# Antibody Fv edits against an LXG domain-containing protein from Cohnella

Target sequence: MEMVDRGQFIECLYREVGDMLSRAKQTYLTDSETLQKLDMVYGGVETIKHRFPSSEAWWEQAAAGLEEIRIRLVTMSENRLYTS

Starting Fv (heavy chain H:, light chain L:, each numbered sequentially): VH: DVQLQESGPSLVKPSQTLSLTCSVTGDSFFSFLWSWIRKFPGNRLEYMGFVSSDGLTHYNPSLKSRISITRDTSKNQYYLDLNSVTTEDTATYYCANQLLTYWGQGTLVTVSA VL: DIVLTQSPATLSVTPGNSVSLSCRASQSVSNYLHWYQQKSHESPRLLIKYASILASGIPSRFSGSGSGTDFTLSINSVETEDFGMYFCQQSLRPHLTFGGGTKLEIK

Modelled complex:
């Protein structure tokens, strides 16, 4: 696909991040405070949509938030795989 | 709506520690990963690492544990420490969010005897 | 590390003509590939995100295409303000990497 539908990208990212977060909660019990904070950010994506003047403005912030959660979770996983 | 600004010395002697501060103002609903990037003479960009607001770090392996990125959330600041610098660390240093959508203006740091 | 290789290193063009810049990744980055412009004495400016999405405020003469390992930035009808350095950057992994850059200069 040479052009990405913004709505489709957000839906896929939202689902992917939700799955990653759910798996992390089951795996990293000792990091529960961090994971609760990420869960609050994740849960907020849809609930704050109405606070934006347009779908485009919401899309920008939602994508950024989901991407930072994704990166944070990947980093957590990578650190645990390679710690000595 | 986020603004970042680097501060610190512009000249550091070899073998010393390069220390920089990034001050963050404004707000984004979701930004919590804060990064350092540098540009060498000759226009090569190198990602150095990030710190999250909760303290998790990620570092470029090529910097071989001589890098430390820390934060002070009460001051809205985060910091770069690069130990044992050589002239090869001469670069313009930028702070940015991890998505690289907000960049500081950059500060040139020269490592010279 | 995911290595990004940009070509050509330098591209000379007469204003008004169109150009394409290439970025190739050493392994798939899916659509997590972004393009930046950097002019002298300025911070990098995001042009294209996620391979093909035009960043806010960027003129429509800029476009991006590709996925996986092969990506292209296209500039239709280059203007004098477009000369400078262009970098690709991947965000699939937390360790971000940049291409070596393409210098776009006046012919």
């Amino acid at each position: 696909m040479e052009m990405v539908d913004r709505g489709q990208f957000i839906e896929c990212l939202y689902r992917e991040v939700g799955d990653m977060l759910s798996r992390a909660k089951q795996t990293y019990l000792t990091d529960s405070e961090t994971l609760q904070k990420l869960d609050m950010v994740y849960g907020g994506v849809e609930t704050i949509k109405h606070r934006f003047p347009s779908s485009e403005a919401w899309w920008e912030q939602a994508a950024a938030g989901l991407e930072e959660i994704r990166i944070r979770l990947v980093t957590m996983s990578e650190n645990r795989l390679y710690t000595s | 709506d986020v603004q970042l600004q680097e501060s610190g010395p512009s000249l550091v002697k070899p073998s010393q520690t390069l220390s920089l501060t990034c001050s963050v103002t404004g707000d984004s609903f979701f930004s919590f990963l804060w990064s350092w990037i540098r540009k060498f003479p000759g226009n090569r960009l190198e990602y150095m690492g990030f710190v999250s607001s909760d303290g998790l770090t990620h570092y470029n392996p090529s910097l071989k544990s001589r890098i430390s990125i820390t934060r002070d959330t009460s001051k809205n600041q985060y910091y770069l420490d690069l130990n044992s610098v050589t002239t090869e660390d001469t670069a313009t240093y930028y702070c940015a969010n991890q998505l690289l959508t907000y960049w500081g203006q950059g500060t040139l740091v020269t490592v010279s005897a | 590390d995911i290595v990004l290789t940009q070509s050509p290193a330098t591209l000379s063009v007469t204003p008004g003509n169109s150009v394409s810049l290439s970025c190739r990744a050493s392994q798939s980055v899916s659509n997590y590939l972004h393009w930046y412009q950097q002019k002298s004495h300025e911070s990098p400016r995001l042009l294209i995100k996620y391979a093909s999405i035009l960043a806010s405020g960027i003129p429509s003469r800029f476009s991006g295409s590709g996925s996986g390992t092969d990506f292209t930035l296209s500039i239709n009808s280059v203007e004098t303000e477009d000369f400078g350095m262009y970098f690709c950057q991947q965000s699939l992994r937390p360790h971000l990497t940049f291409g070596g850059g393409t210098k776009l200069e006046i012919k």

All structures and binding outcomes here are computer predictions, not measurements.

## H:Ser28Leu

On a quick pass, H:Ser28Leu is predicted to hurt binding. The CDR-H1 serine hydrogen-bonds to target Gln61, which leucine only grazes. H:Phe29 and H:Phe30 pick up target Trp58 and Gly44, respectively, but apparently not enough to repay the lost bond. The starting design remains the incumbent.

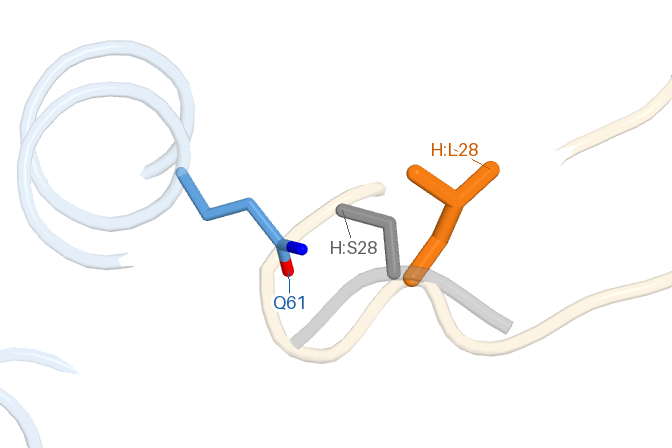
H:Ser28Leu beside target Gln61, with the old side chain gray, the new one orange and target residues blue. Dashes in these pictures mark polar contacts in a single prediction; the text counts only contacts that most of the models share.

## H:Ser28Leu + H:Leu99Ala + L:Pro94Ser

Together, these edits may make the binder more potent than the incumbent, according to the prediction. H:Leu28 again gives up the bond to target Gln61. In CDR-H3, H:Ala99 keeps target Ala64 but lets go of Glu67 and Glu68. In CDR-L3, proline's contacts with target Ile71, Val74, Thr75 and Glu78 give way to serine hydrogen bonds with Thr75 and Glu78.

Serine offers both a hydroxyl and a backbone NH that proline lacks, although this design cannot apportion credit. All three edits carry forward.

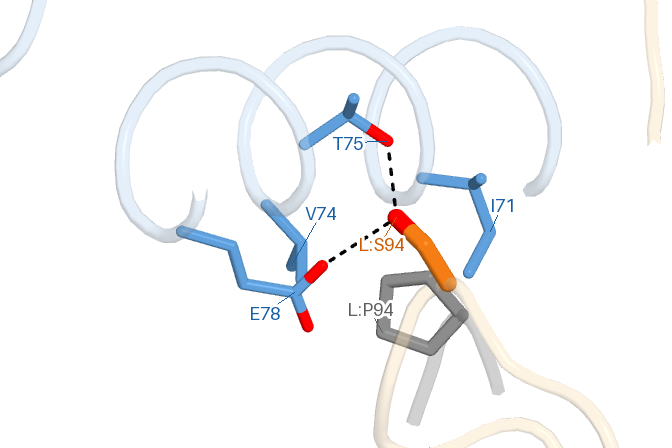
L:Pro94Ser with target Ile71, Val74, Thr75 and Glu78.

## H:Ala99Leu

When H:Ala99Leu is introduced, the modelled complex is weaker. Restoring leucine adds target Glu67 to the Ala64 contact, so more contact is not automatically better. A bulky hydrocarbon may crowd the helix or shield the carboxylate from water. Alanine stays, now with direct support in this background.

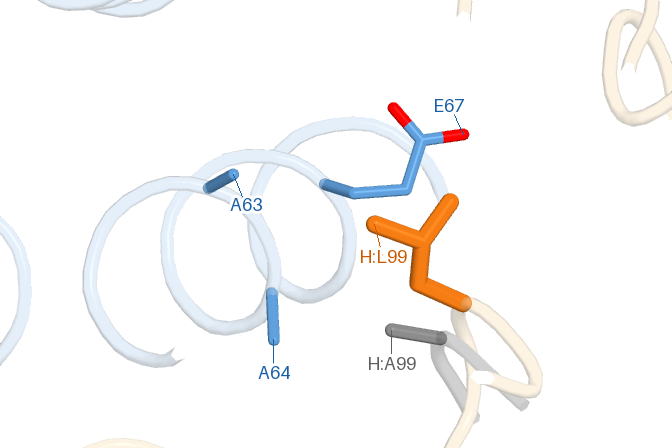
H:Ala99Leu with target Ala63, Ala64 and Glu67.

## H:Asp54Asn

H:Asp54Asn looks binding-neutral in the prediction. This CDR-H2 position trades a salt bridge with target Arg72 for hydrogen bonds to Glu33, while H:Leu33 and H:Leu56 lose some packing. An amide can donate to an acid, so the new partner may offset the losses. Aspartate stays.

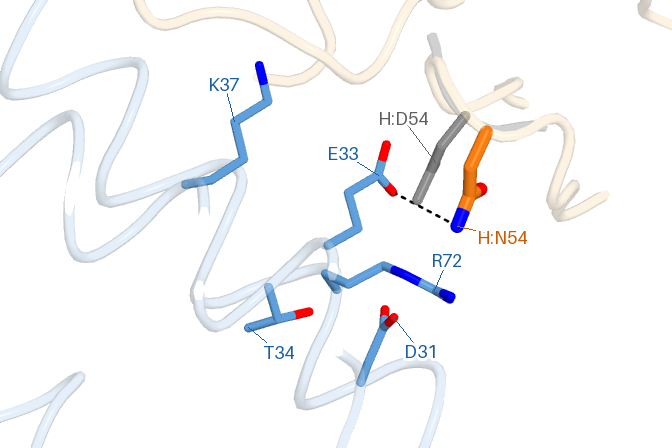
H:Asp54Asn with target Glu33, Lys37 and Arg72.

## L:Asn31Gln

L:Asn31Gln is expected to leave the binder about as potent as the incumbent. The CDR-L1 asparagine only brushes target Phe9, and the longer glutamine finds no consistent partner. Little seems to be at stake here, and the edit is dropped.

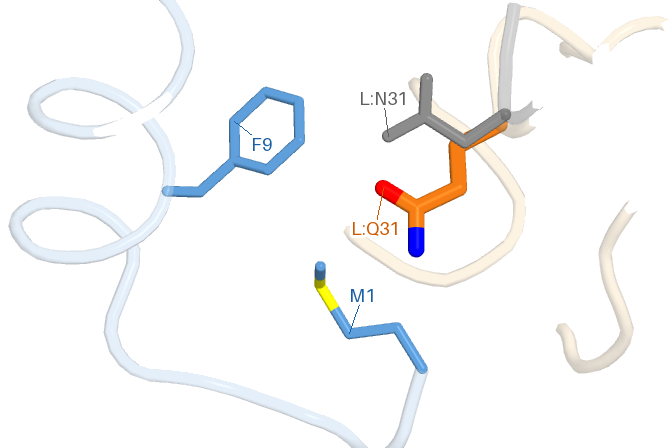
L:Asn31Gln near target Met1 and Phe9.

## L:Tyr32Trp

With L:Tyr32Trp, the computed complex is about as tight as before. Tyrosine in CDR-L1 hydrogen-bonds to target Glu16 and lies against Arg70. Tryptophan keeps Arg70 and replaces the bond with hydrophobic contact to target Leu13, plausibly an even trade. Tyrosine is retained.

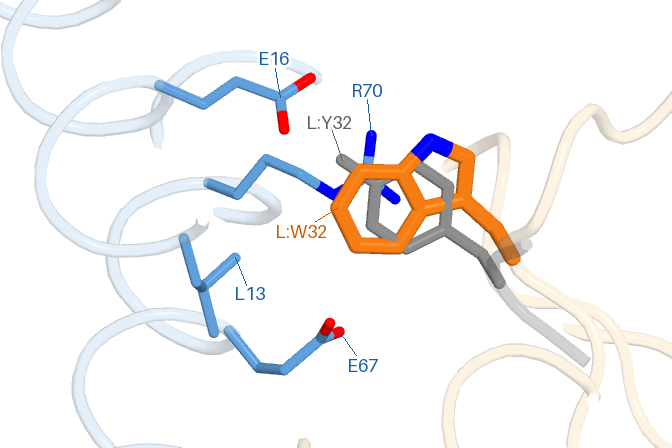
L:Tyr32Trp with target Leu13, Glu16, Glu67 and Arg70.

## H:Leu28Pro + H:Phe32Leu + L:Ala55Glu

This combination seems to hurt predicted binding. H:Pro28 loses even the faint contact with target Gln61. H:Leu32 holds on to target Glu68 but no longer reaches Leu38, Val41 and Ile69, the hydrophobic patch that phenylalanine covers. L:Glu55 brings negative charge near target Glu60, and H:Ala99 loses target Ala64.

Uncovering the patch is a reasonable suspect, but no edit is isolated. None is kept.

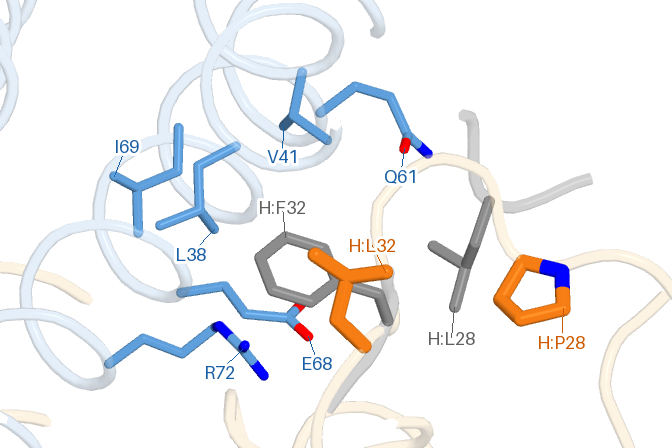
H:Phe32Leu and H:Leu28Pro with target Leu38, Val41, Gln61, Glu68 and Ile69.

## L:Ser91Tyr

L:Ser91Tyr is predicted to make the binder less potent. Both residues bond to target Arg70 through the CDR-L3 backbone, but serine also hydrogen-bonds to target Glu67, where tyrosine merely rests against it. L:Tyr50 loses its own bond to Glu67 too. The ring probably disrupts a polar arrangement that suits a small hydroxyl, so serine stays.

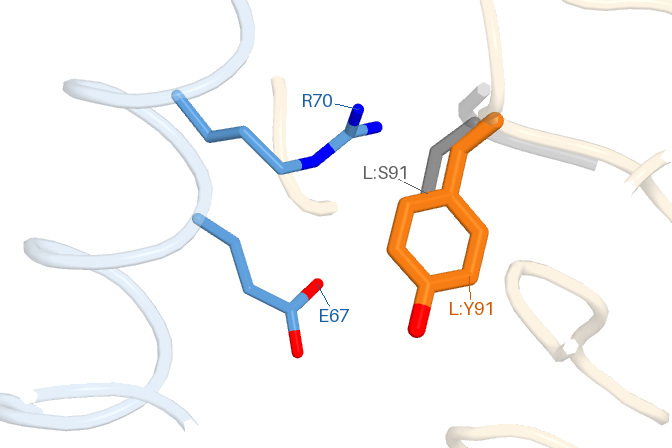
L:Ser91Tyr with target Glu67 and Arg70.

## L:Tyr50Phe

When L:Tyr50Phe goes in, predicted binding hardly changes. The CDR-L2 ring loses its hydrogen bond to target Glu67 and its contact with Phe9, but now leans on Glu67, as does L:Tyr32. That packing may compensate. The lost L:Tyr50 bond alone therefore seems unlikely to explain the previous result. The incumbent stands.

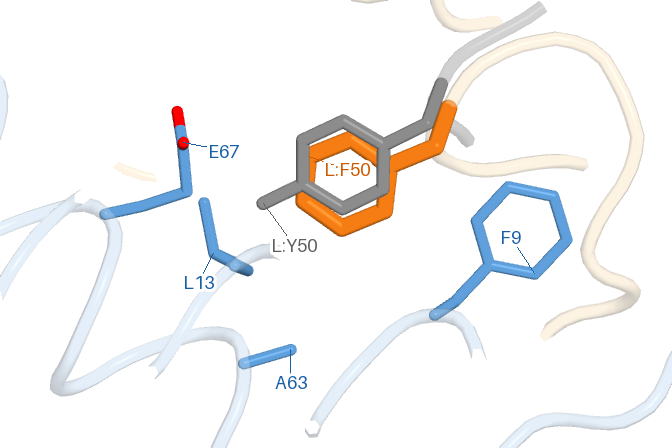
L:Tyr50Phe with target Phe9, Leu13 and Glu67.

## L:Ser94Leu

At a glance, L:Ser94Leu reduces predicted affinity. Leucine sits against target Val74, Thr75 and Glu78, much as the original proline does, and gives up serine's hydrogen bonds to Thr75 and Glu78. This spot appears to value those bonds over hydrophobic coverage. Serine is kept.

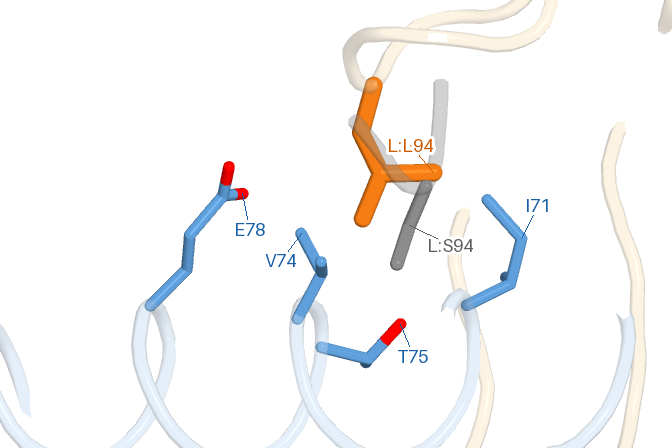
L:Ser94Leu with target Ile71, Val74, Thr75 and Glu78.

## L:Ile53Val

L:Ile53Val should leave potency about level, going by the prediction. Both branched side chains in CDR-L2 contact target Phe9 and Trp59, so the extra carbon seems dispensable. A new backbone bond from L:Ala55 to target Arg6 brings no evident benefit, and isoleucine remains.

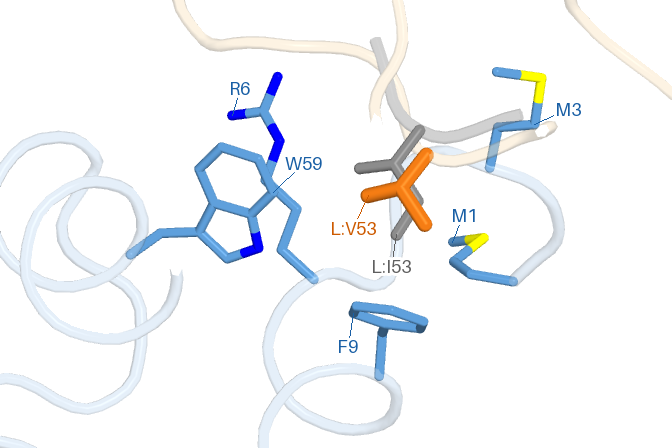
L:Ile53Val with target Arg6, Phe9 and Trp59.

## L:Ala55Asp

With L:Ala55Asp, the modelled complex is essentially no tighter or weaker. Alanine only skims target Arg6 and Glu60, while aspartate puts a like charge near Glu60. The tolerance is not explained by the contacts, but it cautions against blaming charge alone for the earlier design containing L:Ala55Glu. Alanine stays.

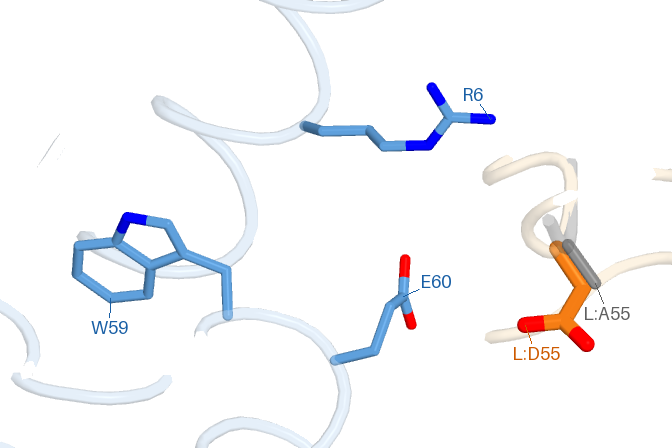
L:Ala55Asp with target Arg6, Trp59 and Glu60.

## H:Leu56Tyr

H:Leu56Tyr appears to help predicted binding. Tyrosine preserves leucine's CDR-H2 contacts with target Arg72 and Thr75 and adds a hydrogen bond to Asn79. A flat ring with a polar tip plausibly suits this polar stretch of helix.

The gain comes despite losing the salt bridge from H:Asp54 to target Arg72 and the bond from L:Ser94 to target Thr75. This design becomes the incumbent.

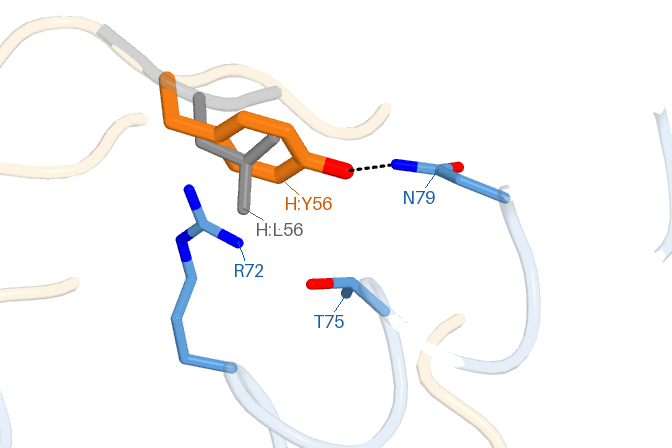
H:Leu56Tyr with target Arg72, Thr75 and Asn79.

## H:Phe29Met + L:Leu92Met + L:Ser94Asp

These edits together are expected to make the binder less potent than the incumbent. H:Met29 keeps the backbone bond to target Gln61 but loses phenylalanine's contact with Trp58. L:Met92, like leucine, stays at the fringe of target Arg70 and Val74. L:Asp94 touches target Thr75 and forfeits the bonds to Glu78, a poor partner for another acid.

Either the aromatic contact or the hydrogen bonds could account for the drop. All three edits are discarded.

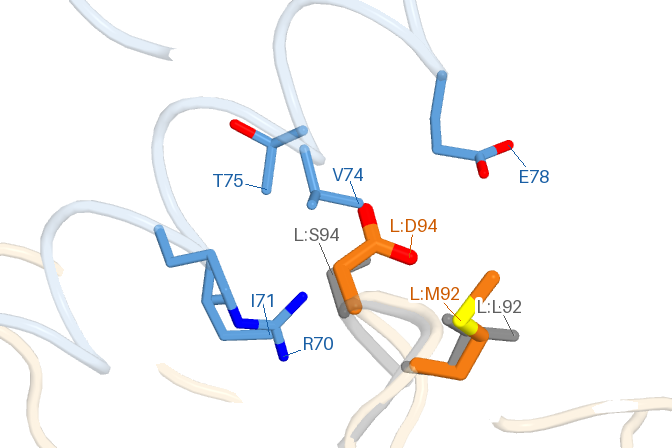
L:Ser94Asp and L:Leu92Met with target Arg70, Val74, Thr75 and Glu78.

## L:Ser94Asn

When L:Ser94Asn is introduced, the predicted complex loosens. Asparagine hydrogen-bonds to target Thr75 instead of Glu78, and H:Phe50 comes away from target Ile71 and Thr75. Polarity alone seems insufficient: every other residue tried here lacks serine's bonds to Glu78, suggesting that its size and geometry matter. Serine stays.

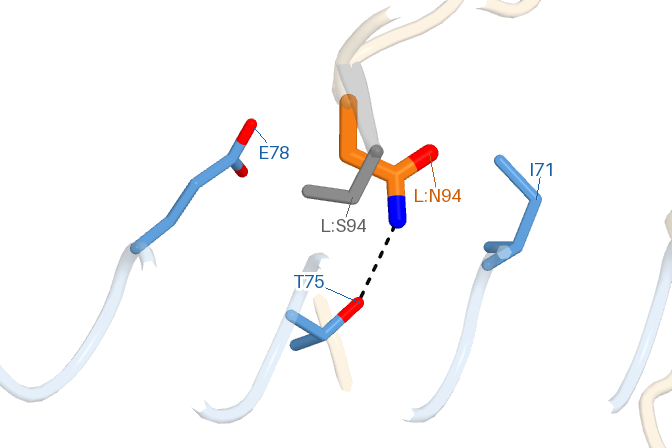
L:Ser94Asn with target Ile71, Thr75 and Glu78.

## L:Ser56Val

L:Ser56Val comes out as helping predicted binding. The CDR-L2 serine engages only target Glu56, by contact and a hydrogen bond. Valine drops the bond but spreads across Glu56, Trp59 and Glu60, probably benefiting from the indole and the glutamates' hydrocarbon stems. H:Phe29 also shifts from target Trp58 to Ile48, Arg51 and Phe52, so the gain may not be purely local. The edit is kept.

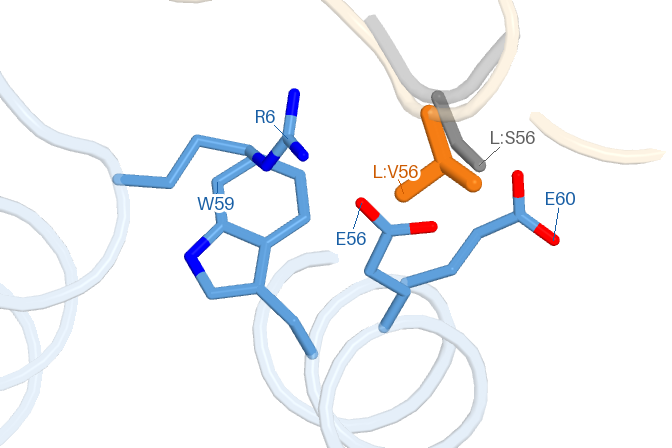
L:Ser56Val with target Glu56, Trp59 and Glu60.

## The resulting design

The best design carries H:Ser28Leu + H:Leu56Tyr + H:Leu99Ala + L:Ser56Val + L:Pro94Ser. It is predicted to bind far better than the starting Fv, with a confidently modelled interface.

Final sequence: VH: DVQLQESGPSLVKPSQTLSLTCSVTGDLFFSFLWSWIRKFPGNRLEYMGFVSSDGYTHYNPSLKSRISITRDTSKNQYYLDLNSVTTEDTATYYCANQALTYWGQGTLVTVSA VL: DIVLTQSPATLSVTPGNSVSLSCRASQSVSNYLHWYQQKSHESPRLLIKYASILAVGIPSRFSGSGSGTDFTLSINSVETEDFGMYFCQQSLRSHLTFGGGTKLEIK

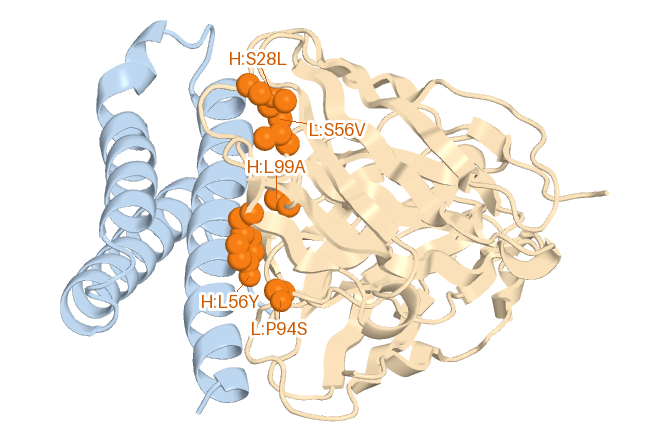
The whole final complex, with the target pale blue, the binder pale orange and side chains that differ from the start as orange spheres.

## What this target wants from a binder

The predictions favor aromatic coverage of the target's hydrophobic helical surface. H:Phe29 and H:Phe30 cover the region around target Ile48 and Phe52, H:Phe32 covers Leu38, Val41 and Ile69, and H:Phe50 meets Ile71 and Thr75. None is edited alone, so that advice rests mainly on contacts. Backbone bonds to target Gln61, Glu68 and Arg70 further anchor the loops.

Single edits give firmer guidance. They favor tyrosine at H:56 to reach target Asn79, valine at L:56 beside target Trp59, and a small alanine at H:99 against target Ala64. Serine is preferred at L:91 and L:94, where it bonds to target Glu67 and Glu78, respectively.

The predictions argue against bulk at H:99, L:91 and L:94, and against replacements that sacrifice the bonds to target Glu78. H:Leu28 is no lesson to copy, since it is unfavorable alone and survives only as part of a combination. The substitutions tried singly at H:54, L:31, L:32, L:50, L:53 and L:55 are tolerated but offer no predicted gain.